# A nanobody against the putative regulator PdtaR

The target was PdtaR, a putative transcriptional regulatory protein from Roseobacteraceae, and the sequence used may represent one domain of it.

Target sequence: MTEGEILVLEDEMLIAMDIEATLRDAGYENLRVCSSASDARAYLDEHTPVVAVLDVNLGRGETSFDIARELHARGCPLLFMSGYTASTVQLPAELDDARRLSKPFADRDLLAALSEVVPS

Starting nanobody (VHH): QVQLQESGGGLVQAGGSLRLSCAASGHGLDGYYDGWFRQAPGKEREFVGAIKLSSGTTSYADSVKDRFTISRDNAKNTVYLEMNNLKPEDTAVYYCAAIPISLHASGPSGISIYWGQGTQVTVSS

Here is the predicted structure of the unmutated complex.
């Protein structure tokens, strides 16, 4: 009876669509896709996901780190996706153990990484 | 060779409904989404929604999510956009598109989207 949502935070619409479809095809049906930090904040004001898949960079110099800190404080597992160019952005110290995928990555790498962090 | 041809555009009153069709062939079911973009006068082309051909999974832009439905008839190689509760801001040229899958696996080099020629939808008040 208890089901939770996977939060996906990705500002590039077609990439978000493709991640969503990949997860749904793999059997993850309860998904919340947010395209901005403000959308994710509104979601978190009322909900806690069971796991979050977060793009590190959200455009215009914005990162997902404030969202990630809040999720971490709630005990929510995190998977980061970093951009197509060199992944030199350091994660905050309290998140330094979080699982991270560098774009580009294959569908199976996303699914494997997600399965490692999802509570059973 | 990918071929995309839209039809079904026209003039409709606000609150009305319209169904667009796109004959979409020449690409495999495993390699693409078929989808819809639109371009209003003076604006950039924007994503409307898409269906993953291999699985039938659909995705929609937030602005249309509760009003538009995408489906596909594989026997006819045709994708449909059913538009309900139309508003004047939905007025645009609507383009069918074939969009490669696994966009998260692509590098920063361009993604090759195949485009139809467009069909005009005009929503009058």

The site centred on a target helix bearing nonpolar M13, L14, M17 and A21 beside acidic D18, E20 and D25, with target residues K103 to D107 nearby. Numbering runs sequentially along each chain and follows no antibody scheme. All structures and outcomes came from computational prediction and assessment of the interface, not from measurement.

Each set of edits was made on the working design, the best found up to that point, and was kept only if it improved the prediction.

## Y33→D/A105→P

This design was predicted to bind worse than the starting nanobody. In CDR1, binder Y33 had rested on target M17, D18 and A21 and hydrogen-bonded to D18. Aspartate kept only the packing against D18, a probably unfavourable meeting of like charges. Binder P105 lost alanine's faint contacts, and the pose shifted.

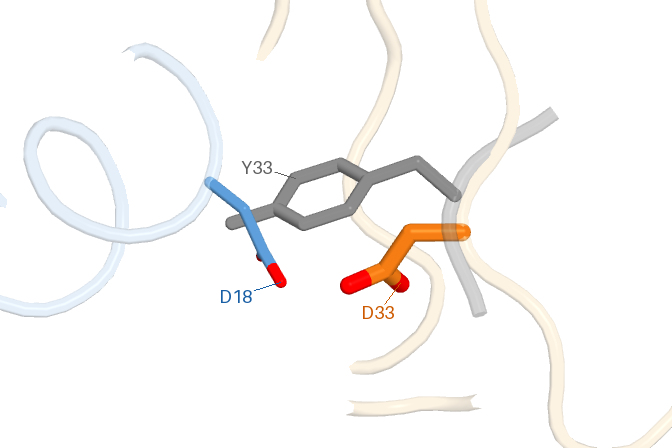
Y33→D beside target D18, with the old binder laid onto the new pose (old side chain gray, new orange, target blue). The close-ups each come from a single predicted structure, whose polar contacts are dashed; the discussion ignores those that don't recur across predictions.

## S55→T/I101→V

Predicted binding was essentially unchanged. In CDR2, binder T55 preserved serine's hydrogen bond to target D25, as its shared hydroxyl would allow, and added some packing. Binder position 101, in CDR3, only grazed target D18 with either side chain.

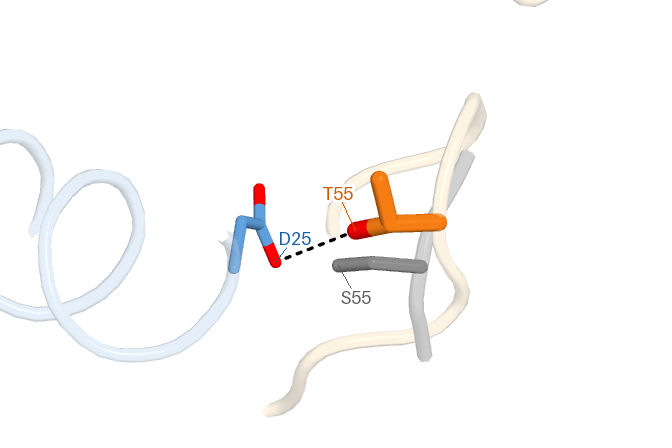
S55→T beside target D25.

## S59→L/G107→S

The pair was predicted to bind better and became the working design. Binder S59, in CDR2, had touched only target M17, whereas leucine reached M17, E20 and A21. Covering more of the helix with a nonpolar side chain plausibly helped. Binder S107 made no steady contact, although an effect through CDR3 shape could not be excluded.

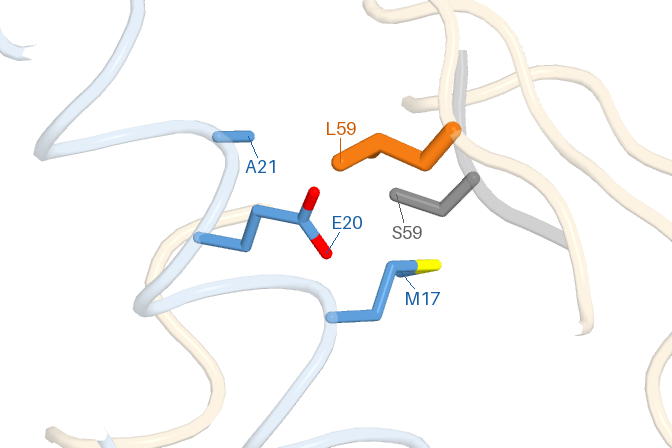
S59→L with target M17, E20 and A21.

## T57→N/I113→V

This design was predicted to bind far worse, and no reliable complex emerged. Binder T57 had lain against target A21 and R24 while hydrogen-bonding to D25, and binder I113 had covered target L14. Both edits removed nonpolar surface, a possible cause that the uncertain model could not confirm.

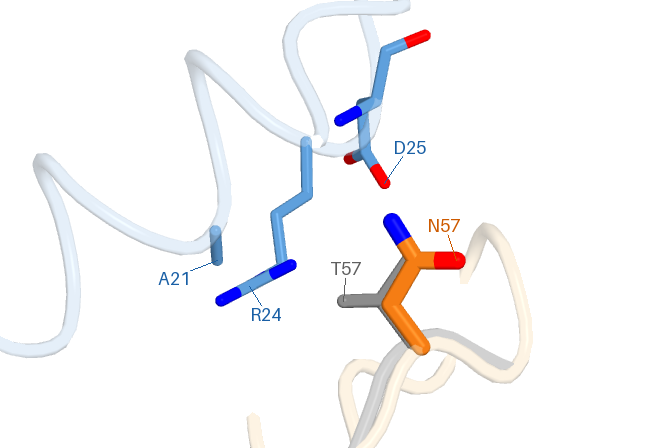
T57→N laid onto the earlier pose, with target A21, R24 and D25.

## L59→D/L103→F

Predicted binding was far worse, with the nanobody's placement uncertain. Aspartate at binder position 59 would have put a negative charge beside target E20. Phenylalanine enlarged binder residue 103, which had fitted against target L14, I15 and D18. Either could have been responsible.

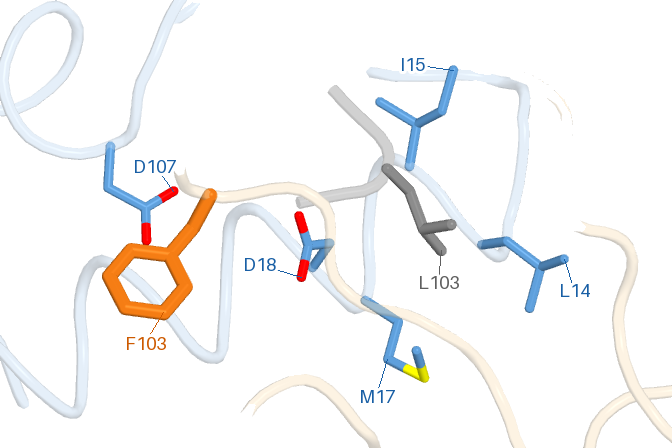
L103→F laid onto the earlier pose, with target L14, I15, M17, D18 and D107.

## K52→Q/S102→V

These edits also gave far worse predicted binding and no dependable pose. Neutral glutamine could not reproduce the salt bridge from binder K52 to target D25. Binder S102 had bonded to target D18 through its backbone, which a branched valine might have displaced.

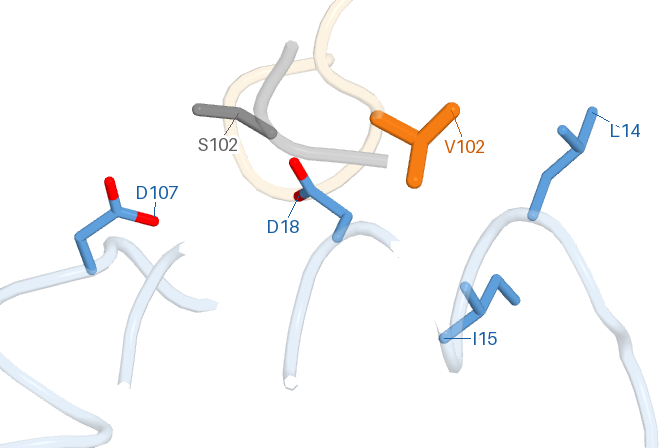
S102→V laid onto the earlier pose, with target L14, I15, D18 and D107.

## I101→K/H104→D

The nanobody was predicted to bind worse, in a different pose. Binder H104 had hydrogen-bonded to target D18 and D107, acidic partners likely to repel aspartate. The new D104 paired with target K103 but lay near two other target acids, D11 and D55. Binder K101 made only glancing contacts.

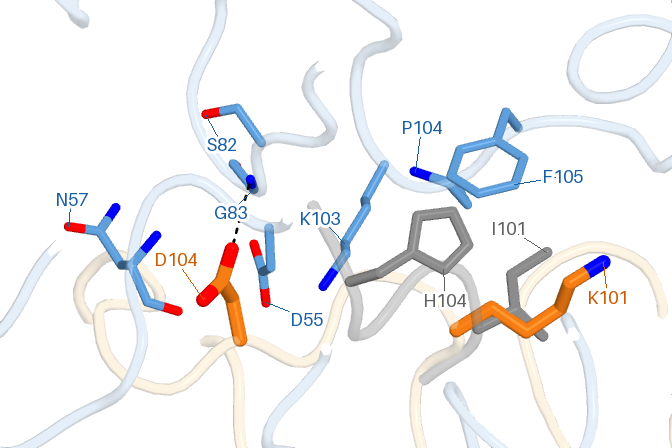
I101→K/H104→D with target D55, G83, K103 and their neighbours, the old binder laid onto the new pose.

## Y33→F/T57→R

This combination was predicted to bind worse. Binder R57 formed salt bridges with target D18, D25 and D107, but in a different pose, where binder F33 touched target L14 and D18 and no longer covered M17 or A21. The added charge pairs apparently did not compensate for the rearrangement.

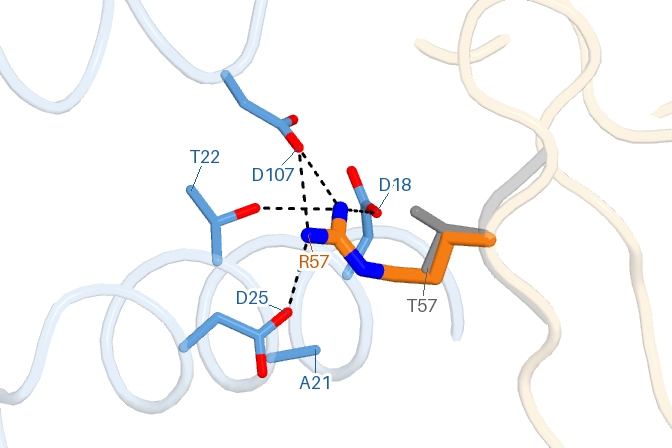
T57→R with target D18, A21, T22, D25 and D107, the old binder laid onto the new pose.

## L59→Y/I99→M

Far worse binding was predicted. Binder Y59 retained leucine's partners, but binder M99 kept only target L14, where isoleucine had also met M17. Binder S55 and T57 both lost their hydrogen bonds to target D25, suggesting that the new shapes disturbed the seating of CDR2.

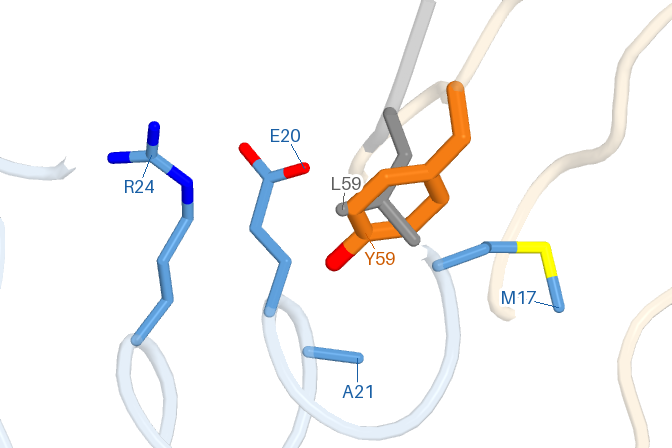
L59→Y with target M17, E20, A21 and R24.

## T57→N/L103→V

The design was predicted to bind far worse and adopted another pose. Binder N57 left target A21, R24 and D25 for a hydrogen bond to D107, while binder V103 merely brushed target G83, K103 and P104. This second large loss involving N57 suggested that threonine mattered, though neither design isolated it.

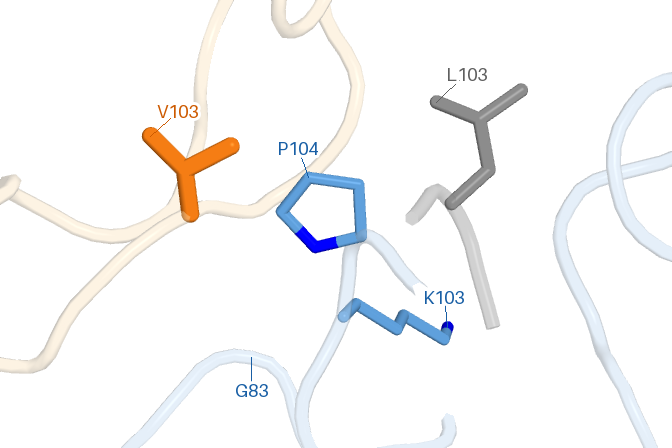
L103→V with target G83, K103 and P104, the old binder laid onto the new pose.

## L59→R/S102→D

Here too, predicted binding was far worse. Binder R59 gained a salt bridge to target E20 but gave up A21. Binder D102 kept its backbone hydrogen bond while bringing a carboxylate close to target D18 and D107. Repulsion and altered packing may have outweighed the new bridge.

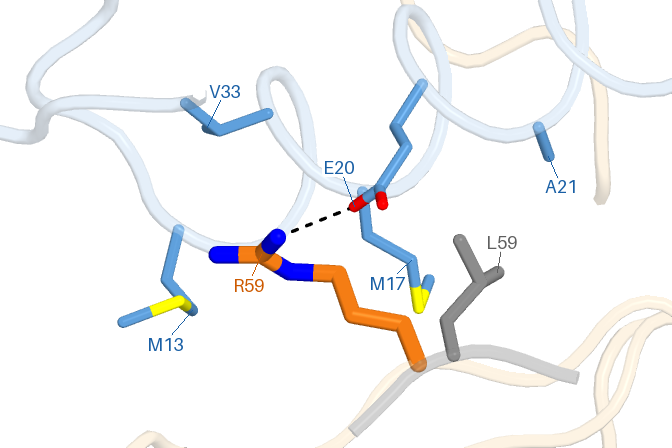
L59→R with target M13, M17, E20, A21 and V33.

## K52→S/I99→W

This variant was predicted to bind far worse and could not be placed reliably. Serine removed the binder charge that had paired with target D25. Tryptophan may also have been too bulky for the spot where binder I99 had met target L14 and M17.

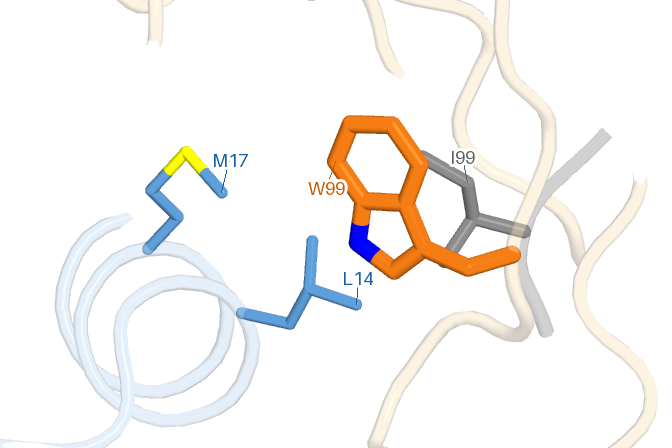
I99→W with target L14 and M17.

## Y33→F/L103→G

These edits were predicted to bind better and were carried into the working design. Binder F33 kept the ring's contacts with target M17, D18 and A21 without tyrosine's hydrogen bond. Binder G103 surrendered leucine's contacts with target L14, I15 and D18, while binder A105 settled against target F105. Glycine may have let CDR3 rearrange, but the two contributions could not be separated.

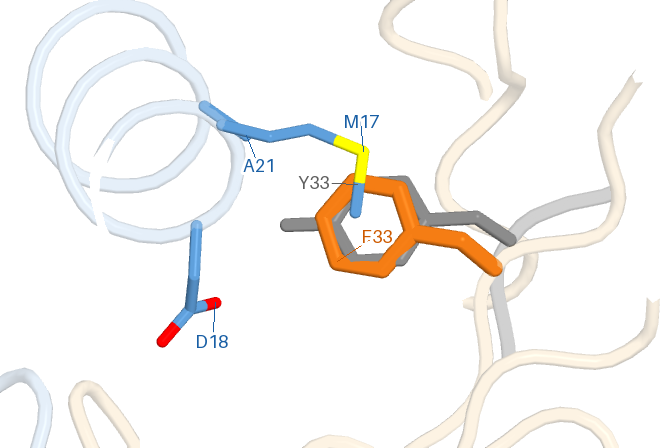
Y33→F with target M17, D18 and A21.

## L59→S/P108→G

Against the new working design, predicted binding was far worse. Binder S59 scarcely reached target M17 and E20, binder F33 lost target A21, and binder K52 exchanged target D25 for D18. Binder P108 had only grazed target E12, so the missing leucine offered the more direct explanation, although glycine could have loosened CDR3.

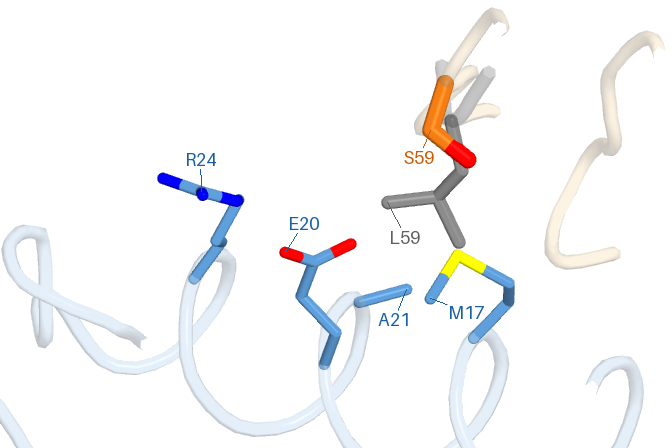
L59→S with target M17, E20, A21 and R24.

## K52→R/L59→S

This pair was predicted to bind far worse, with no trustworthy pose. Arginine retained the charge with which binder K52 had engaged target D25 and D107. Serine again removed the binder leucine spanning target M17, E20 and A21, making it the likelier cause.

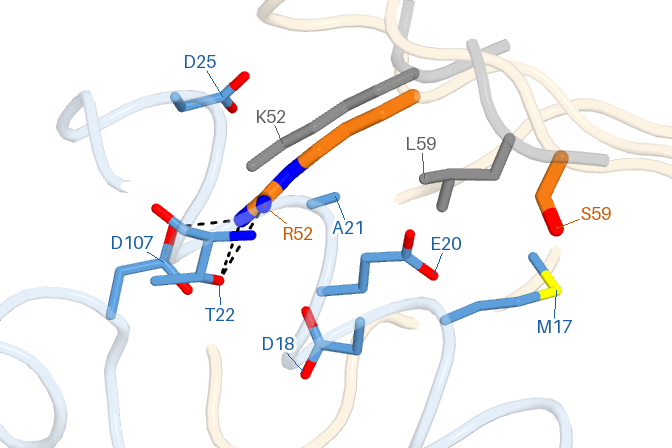
K52→R/L59→S with target M17, E20, D25, D107 and their neighbours.

## S102→R/H104→G

The edited nanobody was predicted to bind far worse. Binder position 102 had no lasting contact before or after. Glycine removed the contact of binder H104 with target A106, and binder A105 and T57 lost target F105 and A21, respectively. These modest changes did not fully explain so large a loss.

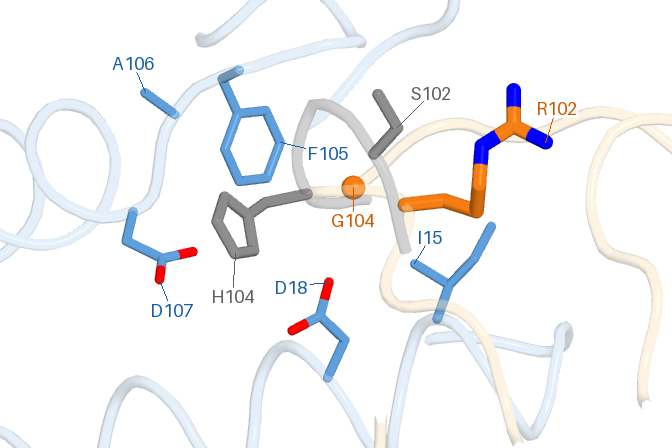
S102→R/H104→G with target I15, D18, F105, A106 and D107.

## D30→S/K52→R

Predicted binding stayed about the same, so the working design was retained. Binder position 30 made no steady contact in either form. Binder R52 kept the salt bridges to target D25 and D107 and added one to D18, without net benefit. This tolerance of arginine further implicated serine in the K52→R/L59→S result.

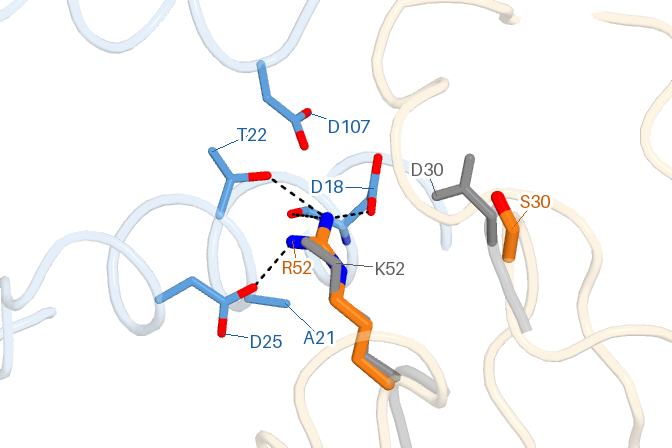
D30→S/K52→R with target D18, A21, T22, D25 and D107.

## The final design

The best design overall carried Y33→F/S59→L/L103→G/G107→S. It was predicted to bind better than the starting nanobody, with moderate confidence in its modelled interface.

Final sequence: QVQLQESGGGLVQAGGSLRLSCAASGHGLDGYFDGWFRQAPGKEREFVGAIKLSSGTTLYADSVKDRFTISRDNAKNTVYLEMNNLKPEDTAVYYCAAIPISGHASSPSGISIYWGQGTQVTVSS

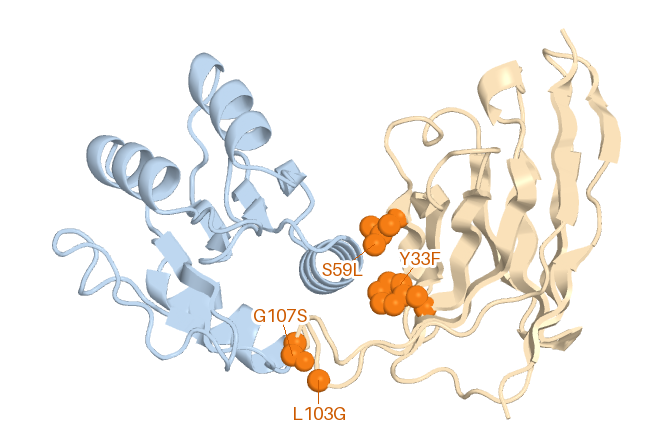
The final complex, with the target pale blue, the binder pale orange and side chains that differ from the start as orange spheres.

## What the predictions favoured

Because edits came in pairs, preferences at single positions remained inferences. The predictions favoured nonpolar cover for the target helix: an aromatic ring at binder position 33 and leucine at 59 over target M17 and A21, and isoleucine at binder position 99 against target L14 and M17. Binder F37, F47, I111 and I113 completed the patch around target M13 and L14.

Target D25 was best served by a positive residue at binder position 52, a small hydroxyl side chain at 55 and threonine at 57. In CDR3, the favoured arrangement had glycine at 103, with binder H104 and A105 against target A106 and F105.

The predictions disfavoured acidic binder residues near target D18, E20 and D107, small, charged or aromatic replacements for binder L59, and longer or bulkier ones for I99. Extra salt bridges brought no predicted gain in the designs that formed them at the cost of nonpolar packing.